The target was a DUF6883 domain-containing protein from Coriobacteriia.

Target sequence: MGGRGRYSISAWMPRFRLATVPRAKIRDYLLSPKNPGGKAAFFKTLGYTTKNVDRFKKDLLDGLKHNKAFVYAENKRGDVSMSVIMELGITKRAEVVTAWVIEAGEKNPHLVTAYPRKAKGKR

Starting binder: LPNKKLNPKDQEELADEGMALIKRLLRQGTSPEEIGKEVVEFLERQIGFKFSPKKARLFAKLLYLAIDGGDSDETIRSYVQLIIKAAQ

Here is the predicted structure of the unmutated complex.
Amino acid sequence: MGGRGRYSISAWMPRFRLATVPRAKIRDYLLSPKNPGGKAAFFKTLGYTTKNVDRFKKDLLDGLKHNKAFVYAENKRGDVSMSVIMELGITKRAEVVTAWVIEAGEKNPHLVTAYPRKAKGKR
Amino acid sequence: LPNKKLNPKDQEELADEGMALIKRLLRQGTSPEEIGKEVVEFLERQIGFKFSPKKARLFAKLLYLAIDGGDSDETIRSYVQLIIKAAQ
Repeated sequence: MGGRGRYSISAWMPRFRLATVPRAKIRDYLLSPKNPGGKAAFFKTLGYTTKNVDRFKKDLLDGLKHNKAFVYAENKRGDVSMSVIMELGITKRAEVVTAWVIEAGEKNPHLVTAYPRKAKGKR
Repeated sequence: LPNKKLNPKDQEELADEGMALIKRLLRQGTSPEEIGKEVVEFLERQIGFKFSPKKARLFAKLLYLAIDGGDSDETIRSYVQLIIKAAQ
């Protein structure tokens, strides 16, 4: 392979039962309205706010059990990134791209970010 | 025709052979890291394809992580299938 390529795959996240979603990253990044990298307004339309972080974490981890990764990439450091599309939502459901990494020197995946897939019925 | 790769049935058959190799190596006490390397090399030989050294190492690492993590046969097989497909 030519180094930092992206590859289409159809494979389960390795070690997905050991994957982690740091509670602070959800609360302070994905669901925080103040973080420009987060998608707080979008996740709020699905029913996720800082008041139900544990539910959001559970739904993300459950998504790894039901959805194969569709793309992966490797960077110069040897970190392996994989993306998993999953349907999420409490009040409304939508397809969400979730990005995970297995850092070089580590074994277990952890959540990096999540954002809406451009699905029918979304802006 | 001479460059035609494996059809889907032959890919599934090769994936079964890859899984059988993994199980044999586990019974022999081979480490998951070594299993990952051996399986990639086995698949390369069966297909007549050679990945770049970096890509071969990455595929071996993915297998290693799944096996070492105690992932299900379905999950491990999905990486065997990924490697076969990447060689097509």

All structures and effects described here are predictions from a structural model, plausible but never measured.

The first candidate, carrying D68N, was predicted to underperform the starting binder. D68, on binder helix 3, had formed salt bridges with the target's R15 and K107, and with asparagine there the binder could not be placed reliably. The two side chains are similar in size, which points to the lost charge. The starting binder remained the working design.

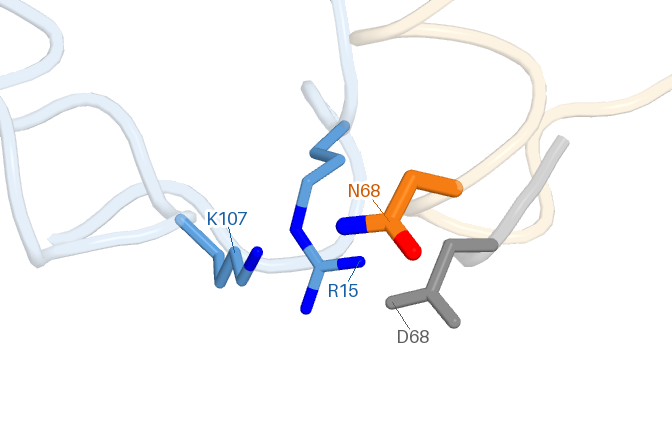
D68N is shown with the old side chain in gray, the new one in orange, and target residues R15 and K107 in blue. The close-ups each come from a single predicted structure, whose polar contacts are dashed; only those that persist from model to model count as bonds in the text.

With F59I/G69E in place, predicted binding was weaker, and the pair was dropped. On helix 3, F59 had made no consistent target contact, while G69 had grazed the target's R15. The mutant had no convincing binding mode, so I could not blame either mutation individually.

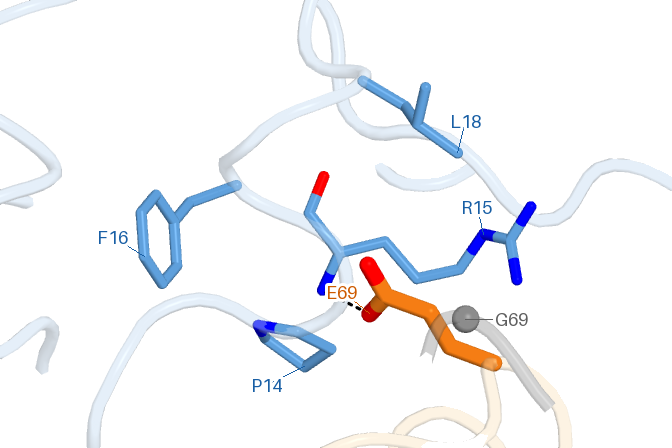
G69E is shown with target residues P14, R15, F16 and L18.

On the next prediction, S52F made little difference to binding and was not kept. Neither serine nor phenylalanine at this binder loop position engaged the target consistently, so the added hydrophobic surface apparently went unused.

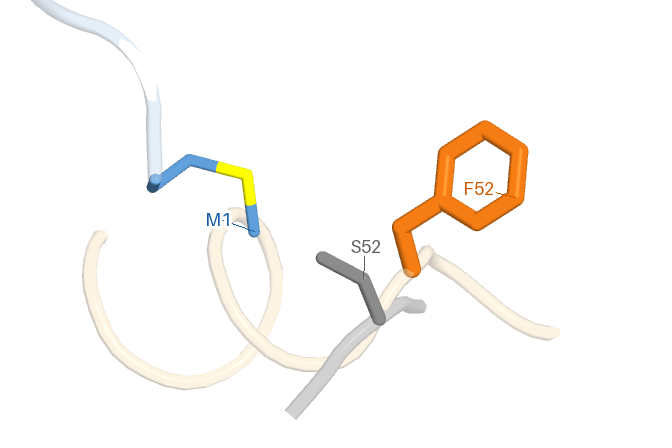
S52F is shown with target residue M1.

The candidate carrying L65Q/A66Y fell short of the working design in predicted binding and was discarded. On helix 3, L65 had rested against the target's R15, I102 and K107, and A66 had just reached its P14. No dependable complex emerged. Lost hydrophobic packing at 65 or crowding at 66 could each have been responsible.

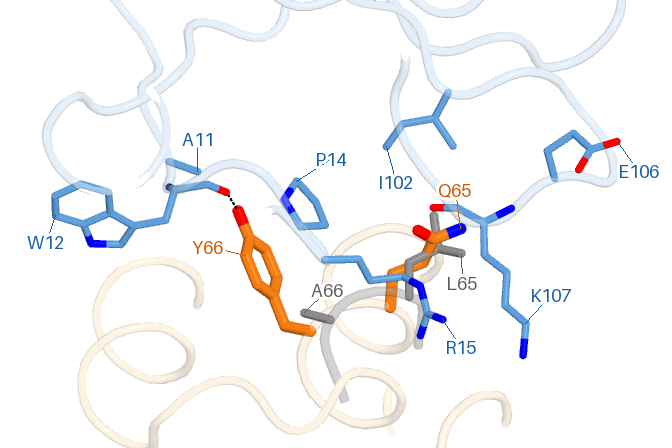
L65Q/A66Y is shown with target residues including P14, R15, I102 and K107.

With A66D/L82V in place, computed binding was about the same, and the working design stood. D66 only brushed the target's P14 and R15. On helix 4, the shorter V82 kept leucine's contact with target I9 but lost Y72. Elsewhere, gains such as binder F59 meeting target I9 may have offset losses that included binder S78's hydrogen bond to the target's W12 backbone.

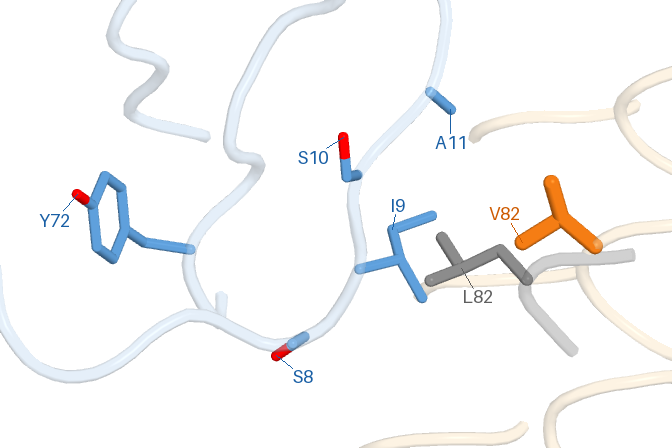
L82V is shown with target residues including I9, A11 and Y72.

According to the model, K54F/G69D weakened binding, so it was set aside. On helix 3, K54 had lain against the target's G3 and G69 near its R15, but the mutant's placement was uncertain. Both candidates with an acid at 69 had now fared worse despite the nearby arginine, though each carried a second mutation.

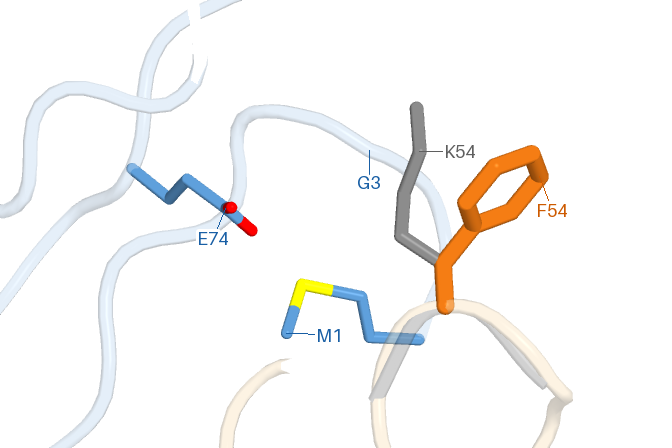
K54F is laid onto the earlier design's pose, with target residues M1, G3 and E74.

The binder carrying L58V roughly matched the working design in predicted binding and was not adopted. This helix 3 leucine had sat against the target's Y72 and V80, whereas valine met the target's E74 instead, apparently an even trade.

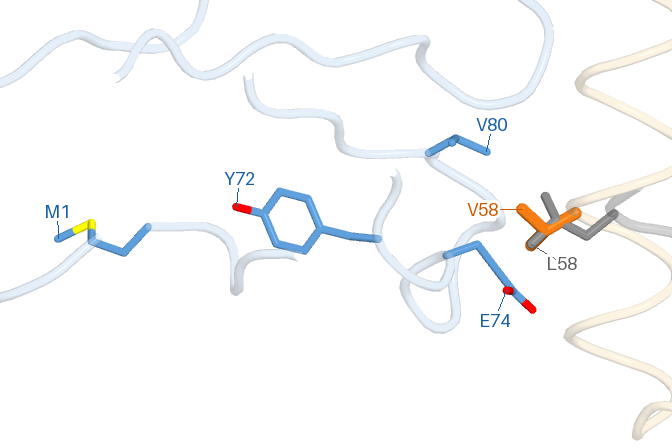
L58V is shown with target residues M1, Y72, E74 and V80.

With L65Y/T75V in place, predicted binding was stronger, and this became the working design. On helix 3, Y65 retained target I102 and packed against P14 instead of R15 and K107. On helix 4, V75 kept threonine's contact with target W12 and added F16. Aromatic rings stack well on proline, and swapping a hydroxyl for a methyl suits aromatic neighbours, so either mutation could have helped.

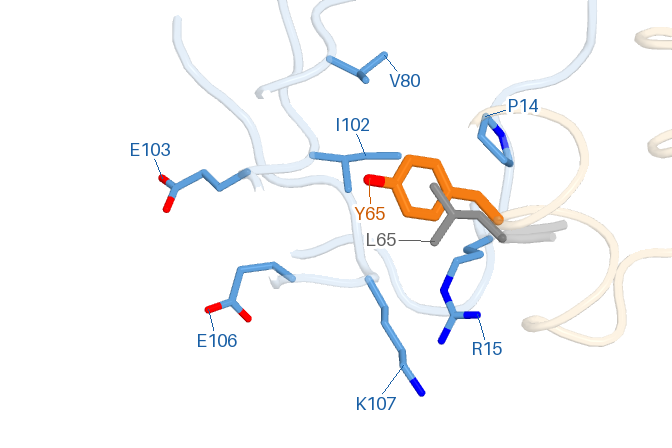
L65Y is shown with target residues including P14, R15, I102 and K107.

On the next prediction, Y79I made binding far stronger, and it was carried forward. The helix 4 tyrosine had contacted the target's A11, W12, P14 and Y72 and hydrogen-bonded to the W12 backbone, yet isoleucine only skimmed A11, W12 and P14. The contacts did not explain the gain. Perhaps tyrosine had been too large to sit comfortably against this target loop.

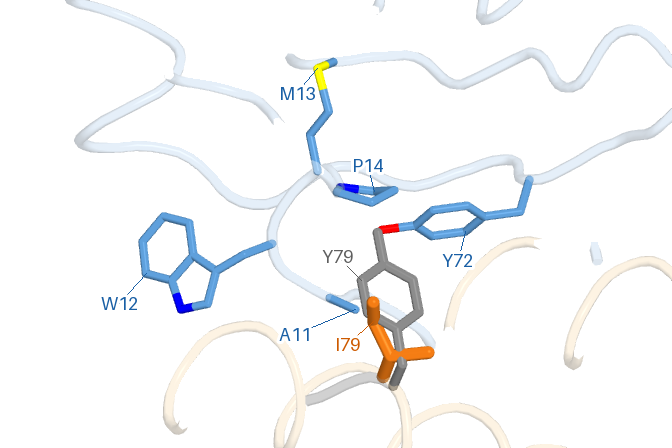
Y79I is shown with target residues A11, W12, M13, P14 and Y72.

The candidate carrying A66R was predicted to underperform the working design by a wide margin and was rejected. Alanine had made glancing contact with the target's P14, and arginine left no credible docked arrangement. A long, positive side chain probably fitted poorly at this spot on helix 3, where the shorter aspartate had been tolerated alongside L82V.

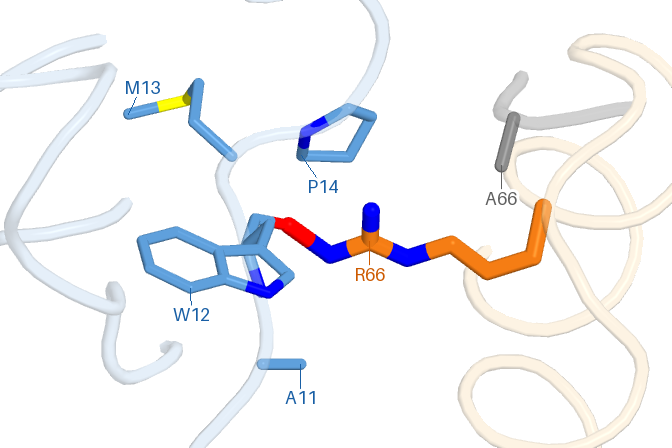
A66R is shown with target residues A11, W12, M13 and P14.

With V75L in place, modelled binding was weaker, so valine stayed. Leucine still lay against the target's W12 and F16, but the adjacent binder E74 lost its hydrogen bond and packing with W12, and binder K61 lost contact with the target's own E74. The longer side chain may have disturbed the fit around the tryptophan.

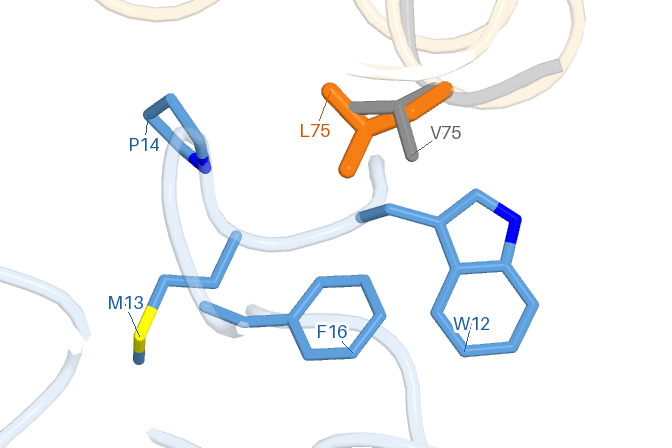
V75L is shown with target residues W12, M13, P14 and F16.

By the model's account, A66L/L82N made binding far weaker, and it was dropped. L66 pressed more fully against target P14 than alanine had. L82 had covered the target's I9, S10, A11 and Y72, whereas asparagine packed only against I9 and hydrogen-bonded to the S10 backbone. Despite gains elsewhere, binder E74 let go of target W12, and V75 of target F16. Bulk at 66, polarity at 82 or both may have been costly.

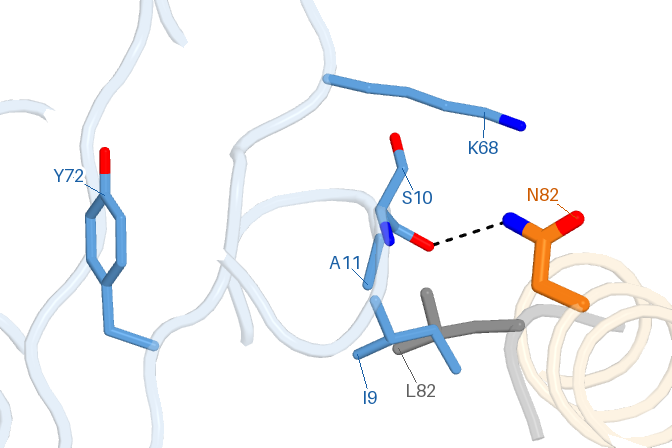
L82N is shown with target residues I9, S10, A11, K68 and Y72.

The binder carrying Y64F/S78N trailed the working design in predicted binding and was not kept. On helix 3, F64 lost tyrosine's faint contact with target K107. On helix 4, N78 preserved serine's contacts with target A11 and W12, including the backbone hydrogen bond. The cost may have been indirect, since binder Y65 came away from target P14 and binder E74 from target W12.

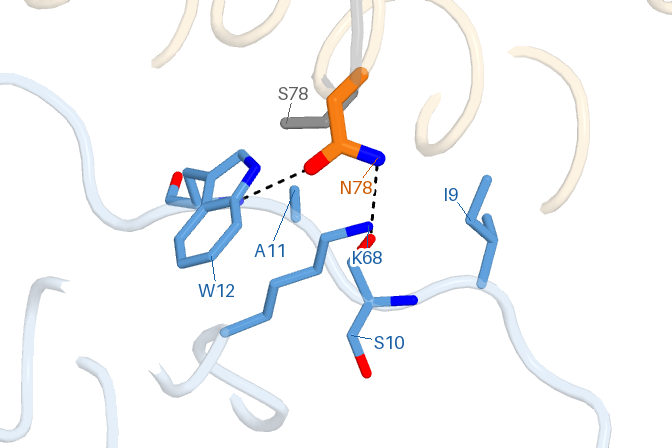
S78N is shown with target residues including A11 and W12.

With Y65Q in place, predicted binding was far weaker, and tyrosine was retained. Its ring had lain against the target's P14, V80 and I102, while its backbone hydrogen-bonded to R15. Glutamine instead leaned on R15 and hydrogen-bonded to the target's E106 backbone. This single mutation suggested that a new polar contact could not replace coverage of the hydrophobic patch.

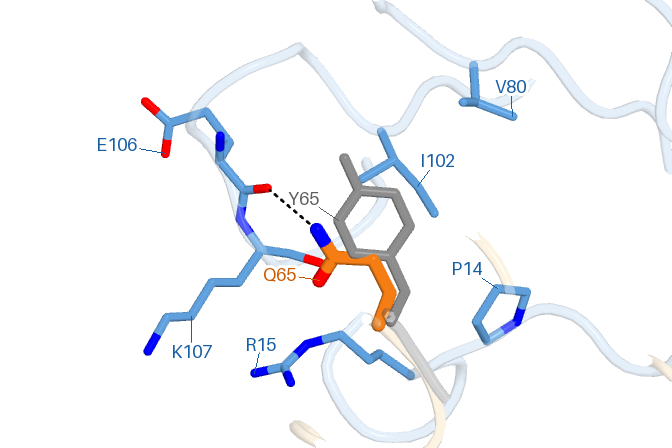
Y65Q is shown with target residues including P14, R15, V80, I102 and E106.

On the next prediction, I79H/A86F strengthened binding, and both helix 4 mutations entered the working design. Where isoleucine had made only light contact, H79 nestled against the target's A11, P14 and Y72 and hydrogen-bonded to the W12 backbone, much like tyrosine but with a smaller ring. F86 packed against target I9, which alanine had scarcely reached. Their contributions could not be separated.

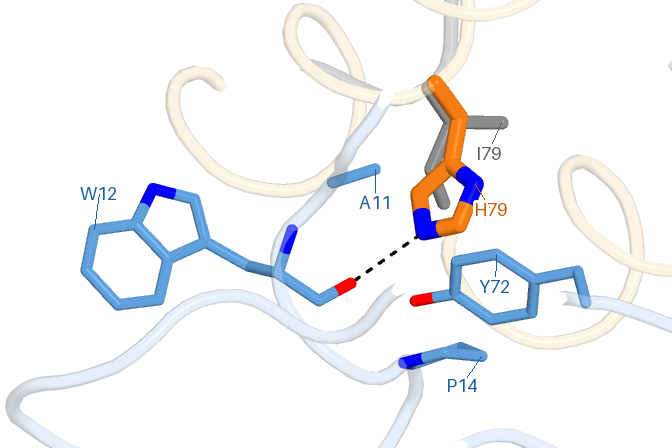
I79H is shown with target residues A11, W12, P14 and Y72.

The candidate carrying K61L/S78A was predicted to bind far less well than the working design and was rejected. K61, on helix 3, had formed a salt bridge with the target's E74 and a hydrogen bond to its G78 backbone. Leucine touched target G78 and V80 but could make neither bond. A78 lost serine's packing against target A11 and its hydrogen bond to the W12 backbone. The binder shifted, taking its L58 and L62 off target Y72, so these polar contacts may have held it in register.

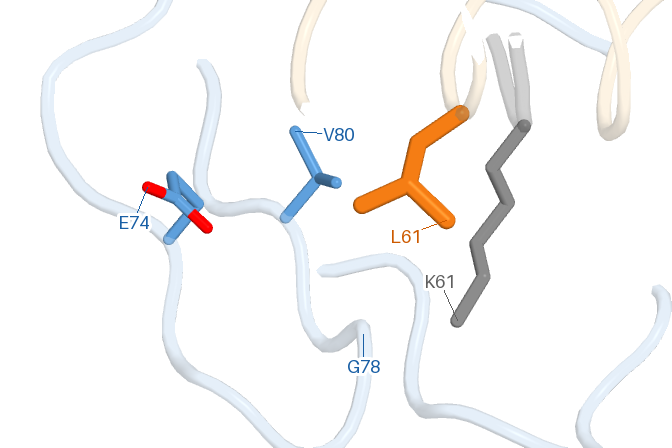
K61L is shown with target residues E74, G78 and V80.

With K54P in place, computed binding was about the same, and the working design was unchanged. Lysine and proline alike only grazed the target's E74. Proline often disrupts helices, but was probably tolerated here because it sat near the start of helix 3.

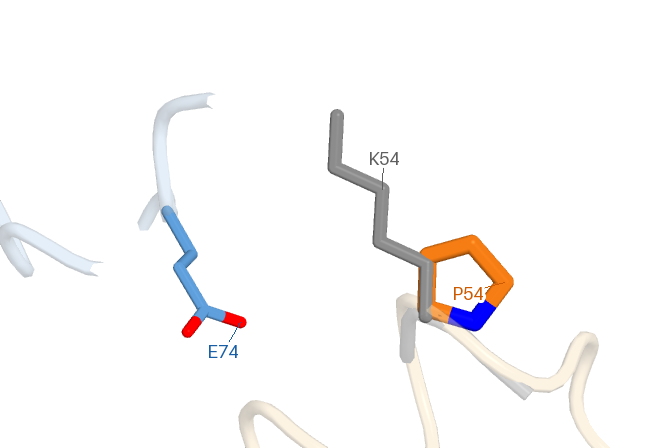
K54P is shown with target residue E74.

The best design overall carried L65Y/T75V/Y79H/A86F. It was predicted to bind far better than the starting binder, and its interface was modelled with confidence.

Final binder: LPNKKLNPKDQEELADEGMALIKRLLRQGTSPEEIGKEVVEFLERQIGFKFSPKKARLFAKLLYYAIDGGDSDEVIRSHVQLIIKFAQ

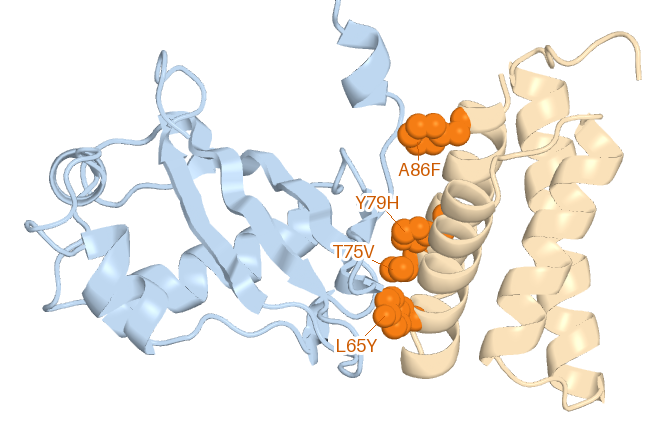
The final complex is shown with the target in pale blue, the binder in pale orange, and side chains that differ from the start as orange spheres.

Taken together, the predictions favored hydrophobic packing along binder helices 3 and 4, held by polar anchors. On helix 3, that meant tyrosine at 65 over the target's P14 and I102, an acid at 68 for its R15 and K107, lysine at 61 for its E74 and G78, and aliphatic residues at 58 and 62 near its Y72. On helix 4, they favored glutamate at 74 and a compact valine at 75 around target W12, serine at 78 for the W12 backbone, and something smaller than tyrosine at 79. Hydrophobic side chains at 82 and 86 covered target I9. The preferences at 61, 78, 82 and 86 rested on paired mutations, and those at 62 and 74 on contacts alone.

The predictions argued against removing the charge at 68, or placing glutamine at 65, arginine at 66 or leucine at 75. Less certainly, they disfavored other bulky residues at 66, acids at 69, asparagine at 82, and removing the polar groups from 61 and 78 together.